Biochemist: The target is an anti-sigma regulatory factor, a Ser/Thr protein kinase from Pseudonocardia, possibly just one domain of it.

Its sequence is MTATTGYYRIRFAADPVQLIFFRAGLNAWLRGLRWPESERVDAVLAVSEACTNSVQHAYPTGEPGDVDVTGRLVVDETARRIIVTVRDEGRWRTRASGHGYGLTTVRECMAEVRIRHDAAGTVVTMTSRPVPLLDAPDGGEGLSTTADSTQASPARQDL

The 65-residue minibinder starts as MTREEKRRLIEEALTETAEEFIRAGIMDRARFKEEFGEAIEELLDLSEEELREVIARMRARRRAQ

How does the design sit?

Structural biologist: It has three helices, but no placement on the target can be trusted, so its contacts are unknown. Every structure and outcome we discuss is computed, and however believable the effects on binding seem, none is a measurement.

Biochemist: What does p.Leu14His do in the binder's first helix?

Structural biologist: Leu14 has no known partner, and the edit is predicted to be harmful. The pose stays uncertain, so contacts offer no explanation.

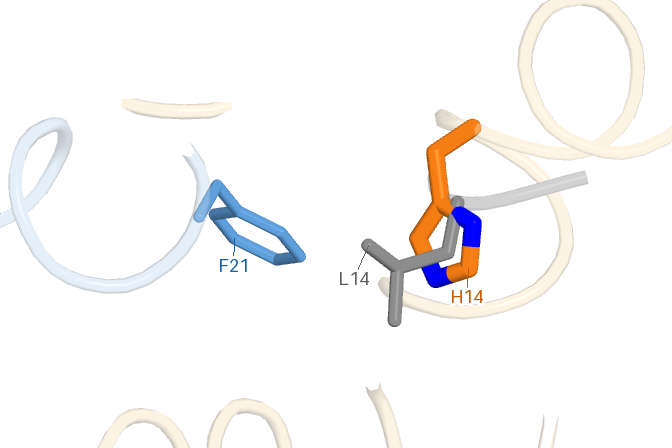
The p.Leu14His site near target Phe21, with the old side chain gray, the new one orange and target residues blue. The close-ups each come from a single predicted structure, whose polar contacts are dashed; the discussion ignores those that don't recur across predictions.

Biochemist: And p.Ala24Asn/p.Glu35Arg/p.Glu42Asp?

Structural biologist: Binder Ala24 is in the first helix and both glutamates are in the second, all without assignable contacts. The mutant scores below the parent sequence. It still has no reliable placement, and no single edit can be blamed.

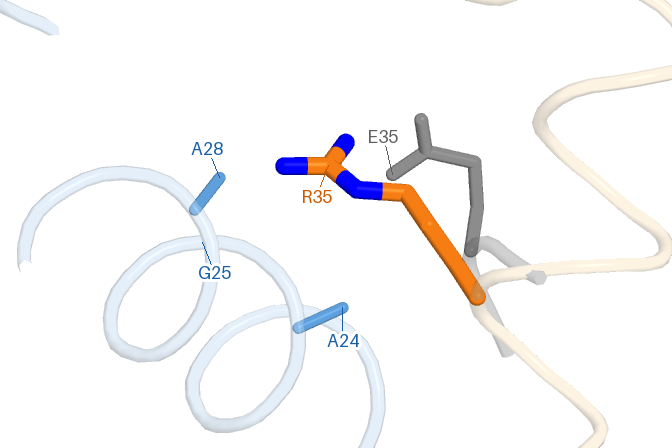
The p.Glu35Arg edit with target Ala24, Gly25 and Ala28.

Biochemist: What about p.Glu34Gln/p.Glu35Lys?

Structural biologist: These neighbours in the binder's second helix have no established partners. Replacing them is predicted to be damaging. The pair goes from negative to positive, but with docking unresolved, I cannot say whether charge is the cause.

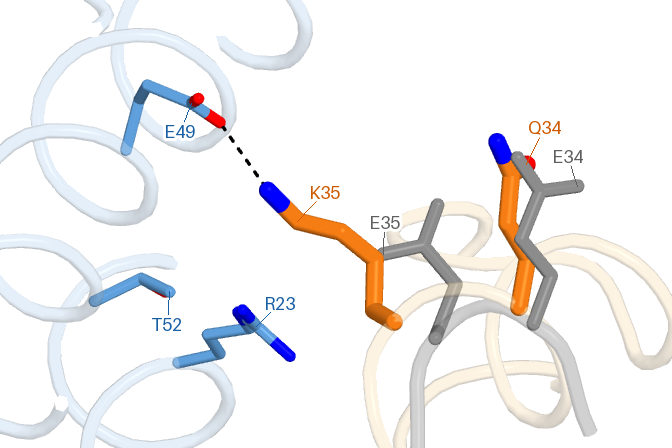
The p.Glu34Gln/p.Glu35Lys edits with target Arg23, Glu49 and Thr52.

Biochemist: How does p.Glu42Leu fare?

Structural biologist: It swaps an acid of unknown contacts for a hydrophobic side chain. The modelled interface deteriorates, and no dependable pose emerges to show why.

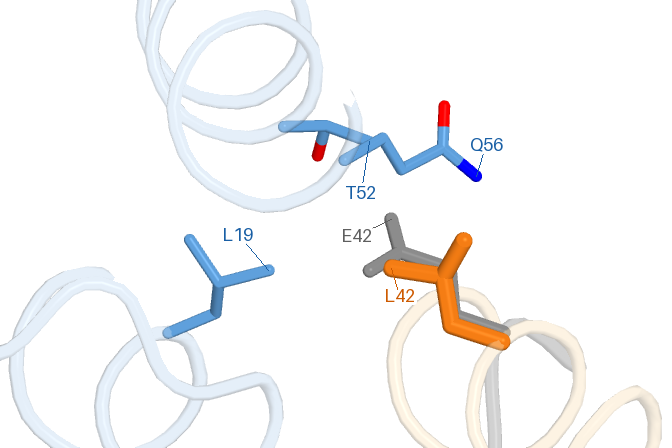
The p.Glu42Leu edit with target Leu19, Thr52 and Gln56.

Biochemist: And the combination p.Phe21Asn/p.Gly25Ile/p.Glu42Pro?

Structural biologist: This alters binder Phe21 in the first helix, Gly25 in the following loop and Glu42, none with known partners. It is predicted to be harmful, and placement remains doubtful. Losing an aromatic ring, stiffening a loop or putting proline in a helix could each contribute.

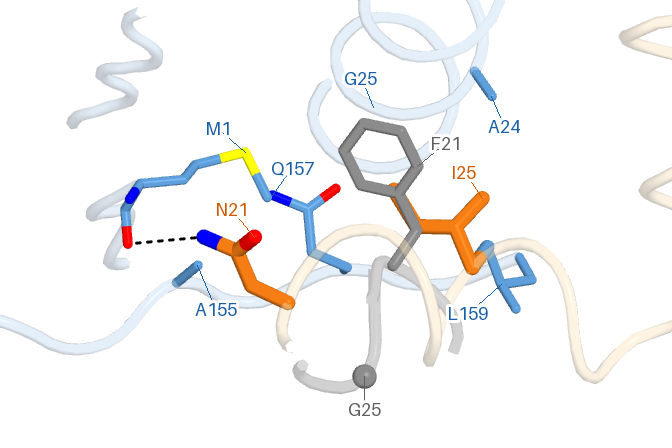
The p.Phe21Asn and p.Gly25Ile edits with target residues including Ala24, Gly25 and Gln157.

Biochemist: What happens with p.Phe21Thr alone?

Structural biologist: A small polar group replaces the binder's ring, whose contacts are undefined. This mutant scores below the parent sequence and also lacks a credible pose. The lost hydrophobic surface may matter.

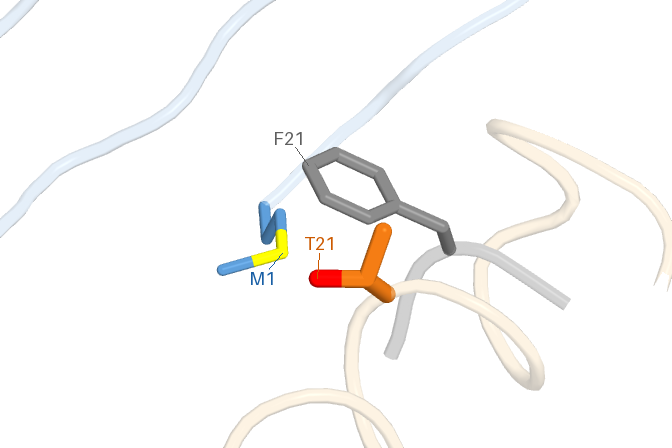
The p.Phe21Thr edit with target Met1.

Biochemist: And p.Glu42Gln?

Structural biologist: Binder Glu42, still unplaced, loses its charge but keeps its shape. The edit is predicted to be tolerated, with essentially no change, and is not retained. The pose remains unsettled, though the charge seems dispensable in this background.

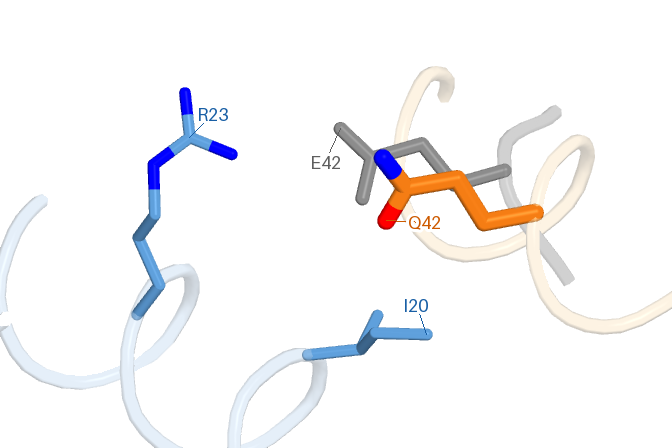
The p.Glu42Gln edit with target Ile20 and Arg23.

Biochemist: What does p.Phe21Ser give?

Structural biologist: The same binder ring, with no known partner, becomes smaller still. This is predicted to be damaging. Docking is again uncertain, but serine and threonine together suggest that small polar residues suit the position poorly.

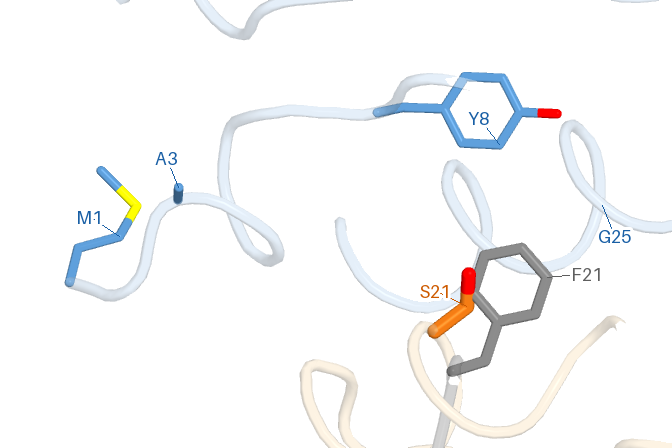
The p.Phe21Ser edit with target Met1, Ala3, Tyr8 and Gly25.

Biochemist: How about p.Leu14Ala?

Structural biologist: It trims binder Leu14, whose contacts are unknown, to a methyl group. The modelled interface improves, and this becomes the parent sequence. There is now a credible pose, with Ala14 against Phe21 on a target helix. Perhaps alanine leaves that ring room that leucine and histidine do not.

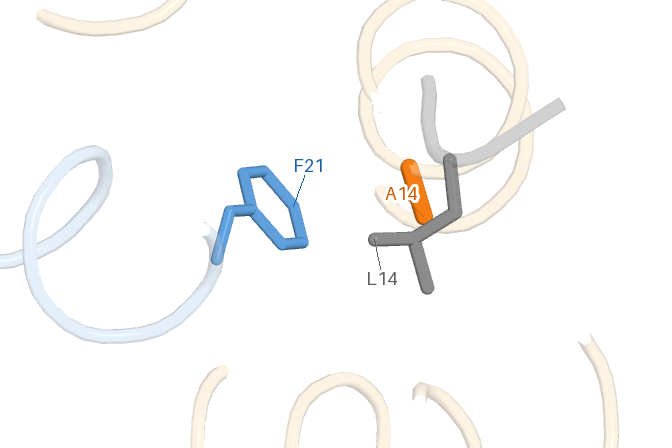
The p.Leu14Ala edit with target Phe21.

Biochemist: What does p.Met58Phe do in the third helix?

Structural biologist: Binder Met58 rests against target Gln18. The mutant scores far below the parent sequence and is dropped. The pose becomes unreliable again, possibly because a rigid ring cannot fit where flexible methionine does in this arrangement.

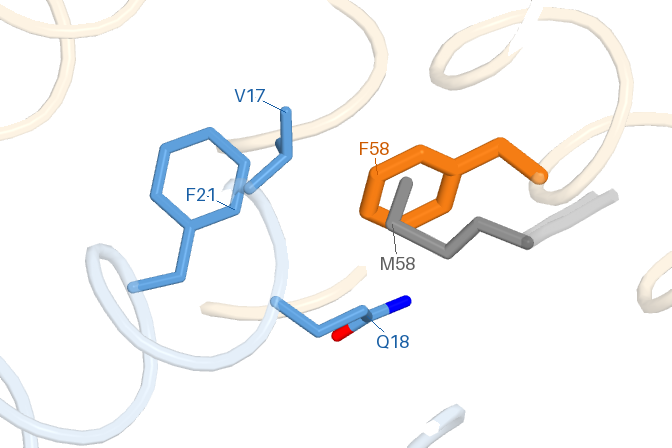
The p.Met58Phe edit with target Val17, Gln18 and Phe21.

Biochemist: And p.Ile10Met/p.Phe21Leu?

Structural biologist: Binder Ile10 only grazes target Phe21, while the binder's own Phe21 nestles among target Ile10, Phe21, Phe22 and Gly25. The pair is predicted to be harmful. The binder shifts, with Met10 against target Phe21 and Leu21 against target Tyr8 and Gly25. Binder Thr17 loses target Phe21, and binder Glu20 and Ile26 lose target Ile10. Leucine may underfill the aromatic site, although the edits cannot be separated.

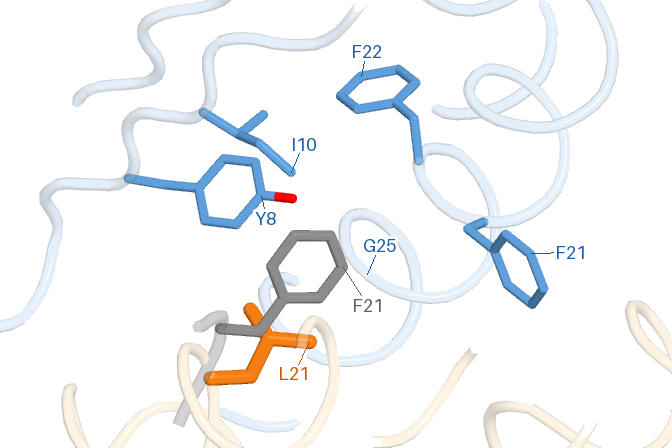
The p.Phe21Leu edit with target Tyr8, Ile10, Phe21, Phe22 and Gly25.

Biochemist: What comes of p.Thr17Ile?

Structural biologist: Thr17, in the binder's first helix, leans on target Phe21. Here the modelled interface improves greatly, and the edit is carried forward. Ile17 meets the same ring, and a hydrocarbon probably suits it better than threonine's hydroxyl. Binder Arg31 also moves away from the like charge of target Arg31, while binder Val54 and Arg57 lose touch with target Asp15 and Pro64, respectively.

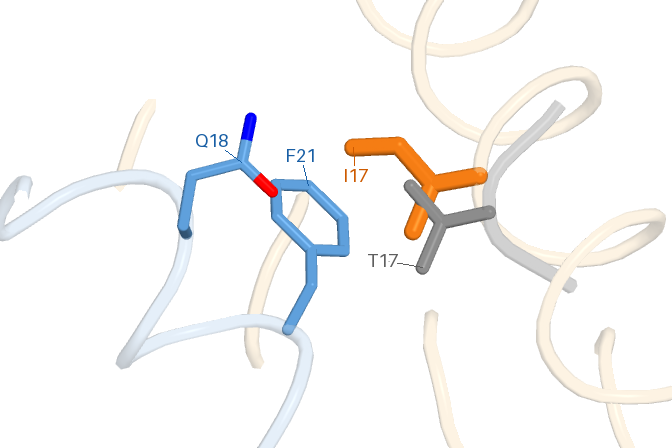
The p.Thr17Ile edit with target Gln18 and Phe21.

Biochemist: And p.Leu43Ala/p.Val54Gly/p.Met58Phe?

Structural biologist: Leu43, in the binder's second helix, contacts target Phe21. In the third, Val54 touches target Val17, and Met58 now lies against target Val17 and Phe21. The set is predicted to be advantageous and joins the parent sequence.

Ala43 just brushes target Ile20 and Phe21, Gly54 hydrogen-bonds through its backbone to target Gln18, and Phe58 rests on that glutamine. Binder Ile40 gains target Phe21, and binder Leu46 gains target Pro16 and Val17. Binder Glu35 loses its packing with target Arg31, and binder Arg57 its salt bridge to target Asp15. The smaller residues may make room for the ring that was so costly earlier, but Ile17 is also new since then, and no edit earns individual credit.

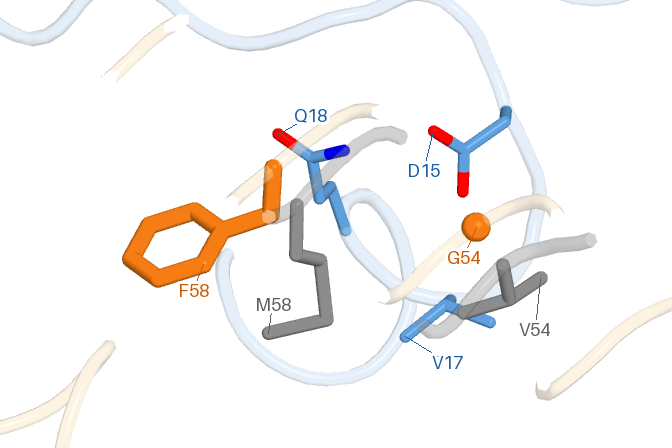
The p.Val54Gly and p.Met58Phe edits with target Asp15, Val17 and Gln18.

Biochemist: What about p.Asp28Asn?

Structural biologist: Binder Asp28 sits in a loop with no lasting target contact. The edit is predicted to be harmless, scoring about level, and is not kept. Asparagine finds no steady partner either, which probably explains the indifference.

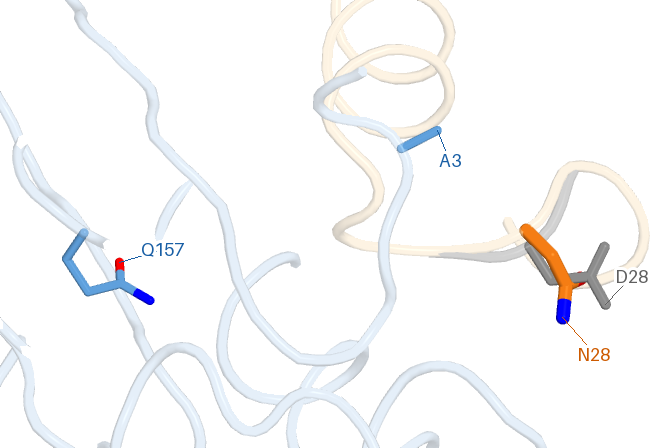
The p.Asp28Asn edit with target Ala3 and Gln157.

Biochemist: And p.Phe32Lys?

Structural biologist: Phe32, in the binder's second helix, has no persistent contact with the target. Lysine is predicted to be tolerated without real gain, so the parent sequence stands. It also stays clear of the target. Binder Arg31 now touches target Arg31 and binder Glu35 hydrogen-bonds to target Asn27, apparently to little net effect.

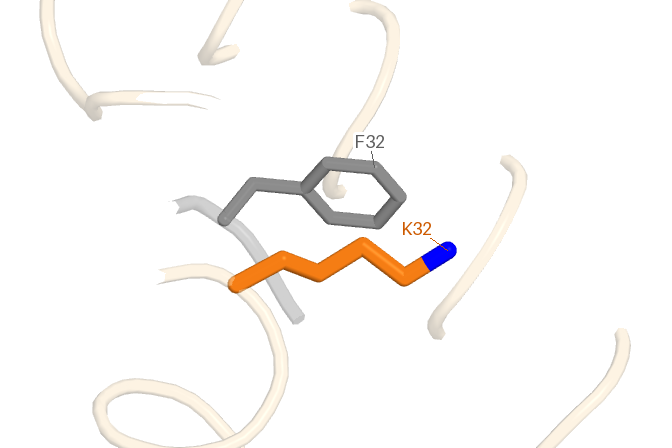
The p.Phe32Lys edit, with no target residue near enough to draw.

Biochemist: How does p.Thr15Glu/p.Ala24Ile fare?

Structural biologist: Both are in the binder's first helix. Thr15 has no steady partner, and Ala24 skims target Tyr7, Tyr8, Arg9 and Ile10. The mutant scores above the parent sequence and replaces it. Glu15 makes no stable contact, but Ile24 settles against Ile10 on a target strand, and binder Ile26 gains a backbone-to-backbone hydrogen bond with target Trp29. Fuller hydrophobic packing is a plausible reason, though neither edit is tested alone.

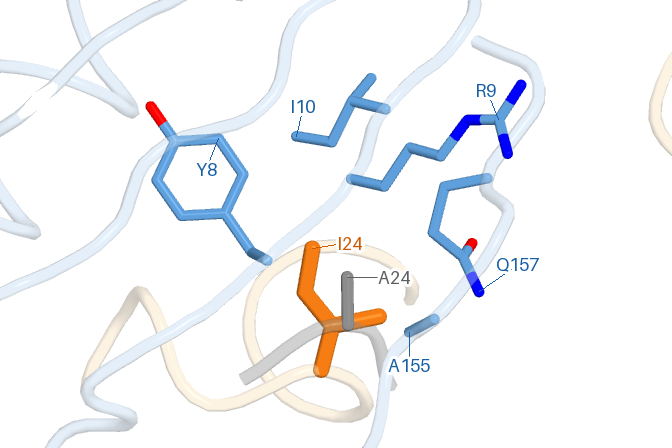
The p.Ala24Ile edit with target residues including Tyr8, Arg9 and Ile10.

Biochemist: Which design comes out best overall?

Structural biologist: That one, carrying p.Leu14Ala/p.Thr15Glu/p.Thr17Ile/p.Ala24Ile/p.Leu43Ala/p.Val54Gly/p.Met58Phe. It scores far above the start and has a confidently predicted interface.

Its sequence is MTREEKRRLIEEAAEEIAEEFIRIGIMDRARFKEEFGEAIEEALDLSEEELREGIARFRARRRAQ

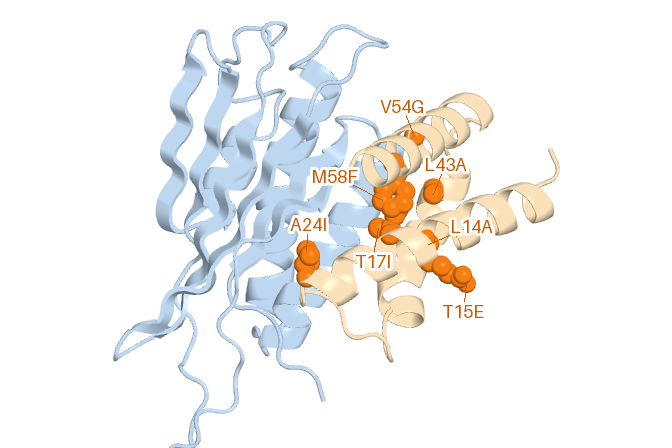
The whole final complex, with the target pale blue, the binder pale orange and side chains that differ from the start as orange spheres.

Biochemist: So what does this target want from a binder?

Structural biologist: The predictions favor a hydrophobic cradle for target Phe21, built from binder Ile10, Ala14, Ile17, Phe21, Phe36, Ala39 and Ile40. The clearest preferences are a small side chain at binder position 14, a hydrophobic one at 17 and an aromatic ring at 21. Nonpolar residues extend the surface, with binder Ile24 on target Ile10, binder Ile26 on target Tyr8, Gly25 and Trp29, and binder Leu46 on target Pro16, Val17 and Ile20. Binder Gly54 and Phe58 meet target Gln18, but are supported only as a set with Ala43.

Around the edge, the model pairs binder Glu35 with target Arg31, binder Glu42 with target Arg23, and binder Arg61 with target Asp66, though these salt bridges are not individually tested in this pose. Binder positions 28 and 32 appear permissive.

The predictions argue against leucine or histidine at binder position 14, small polar residues at 21, leucine at 42 in the starting background, and a ring at 58 without accompanying changes.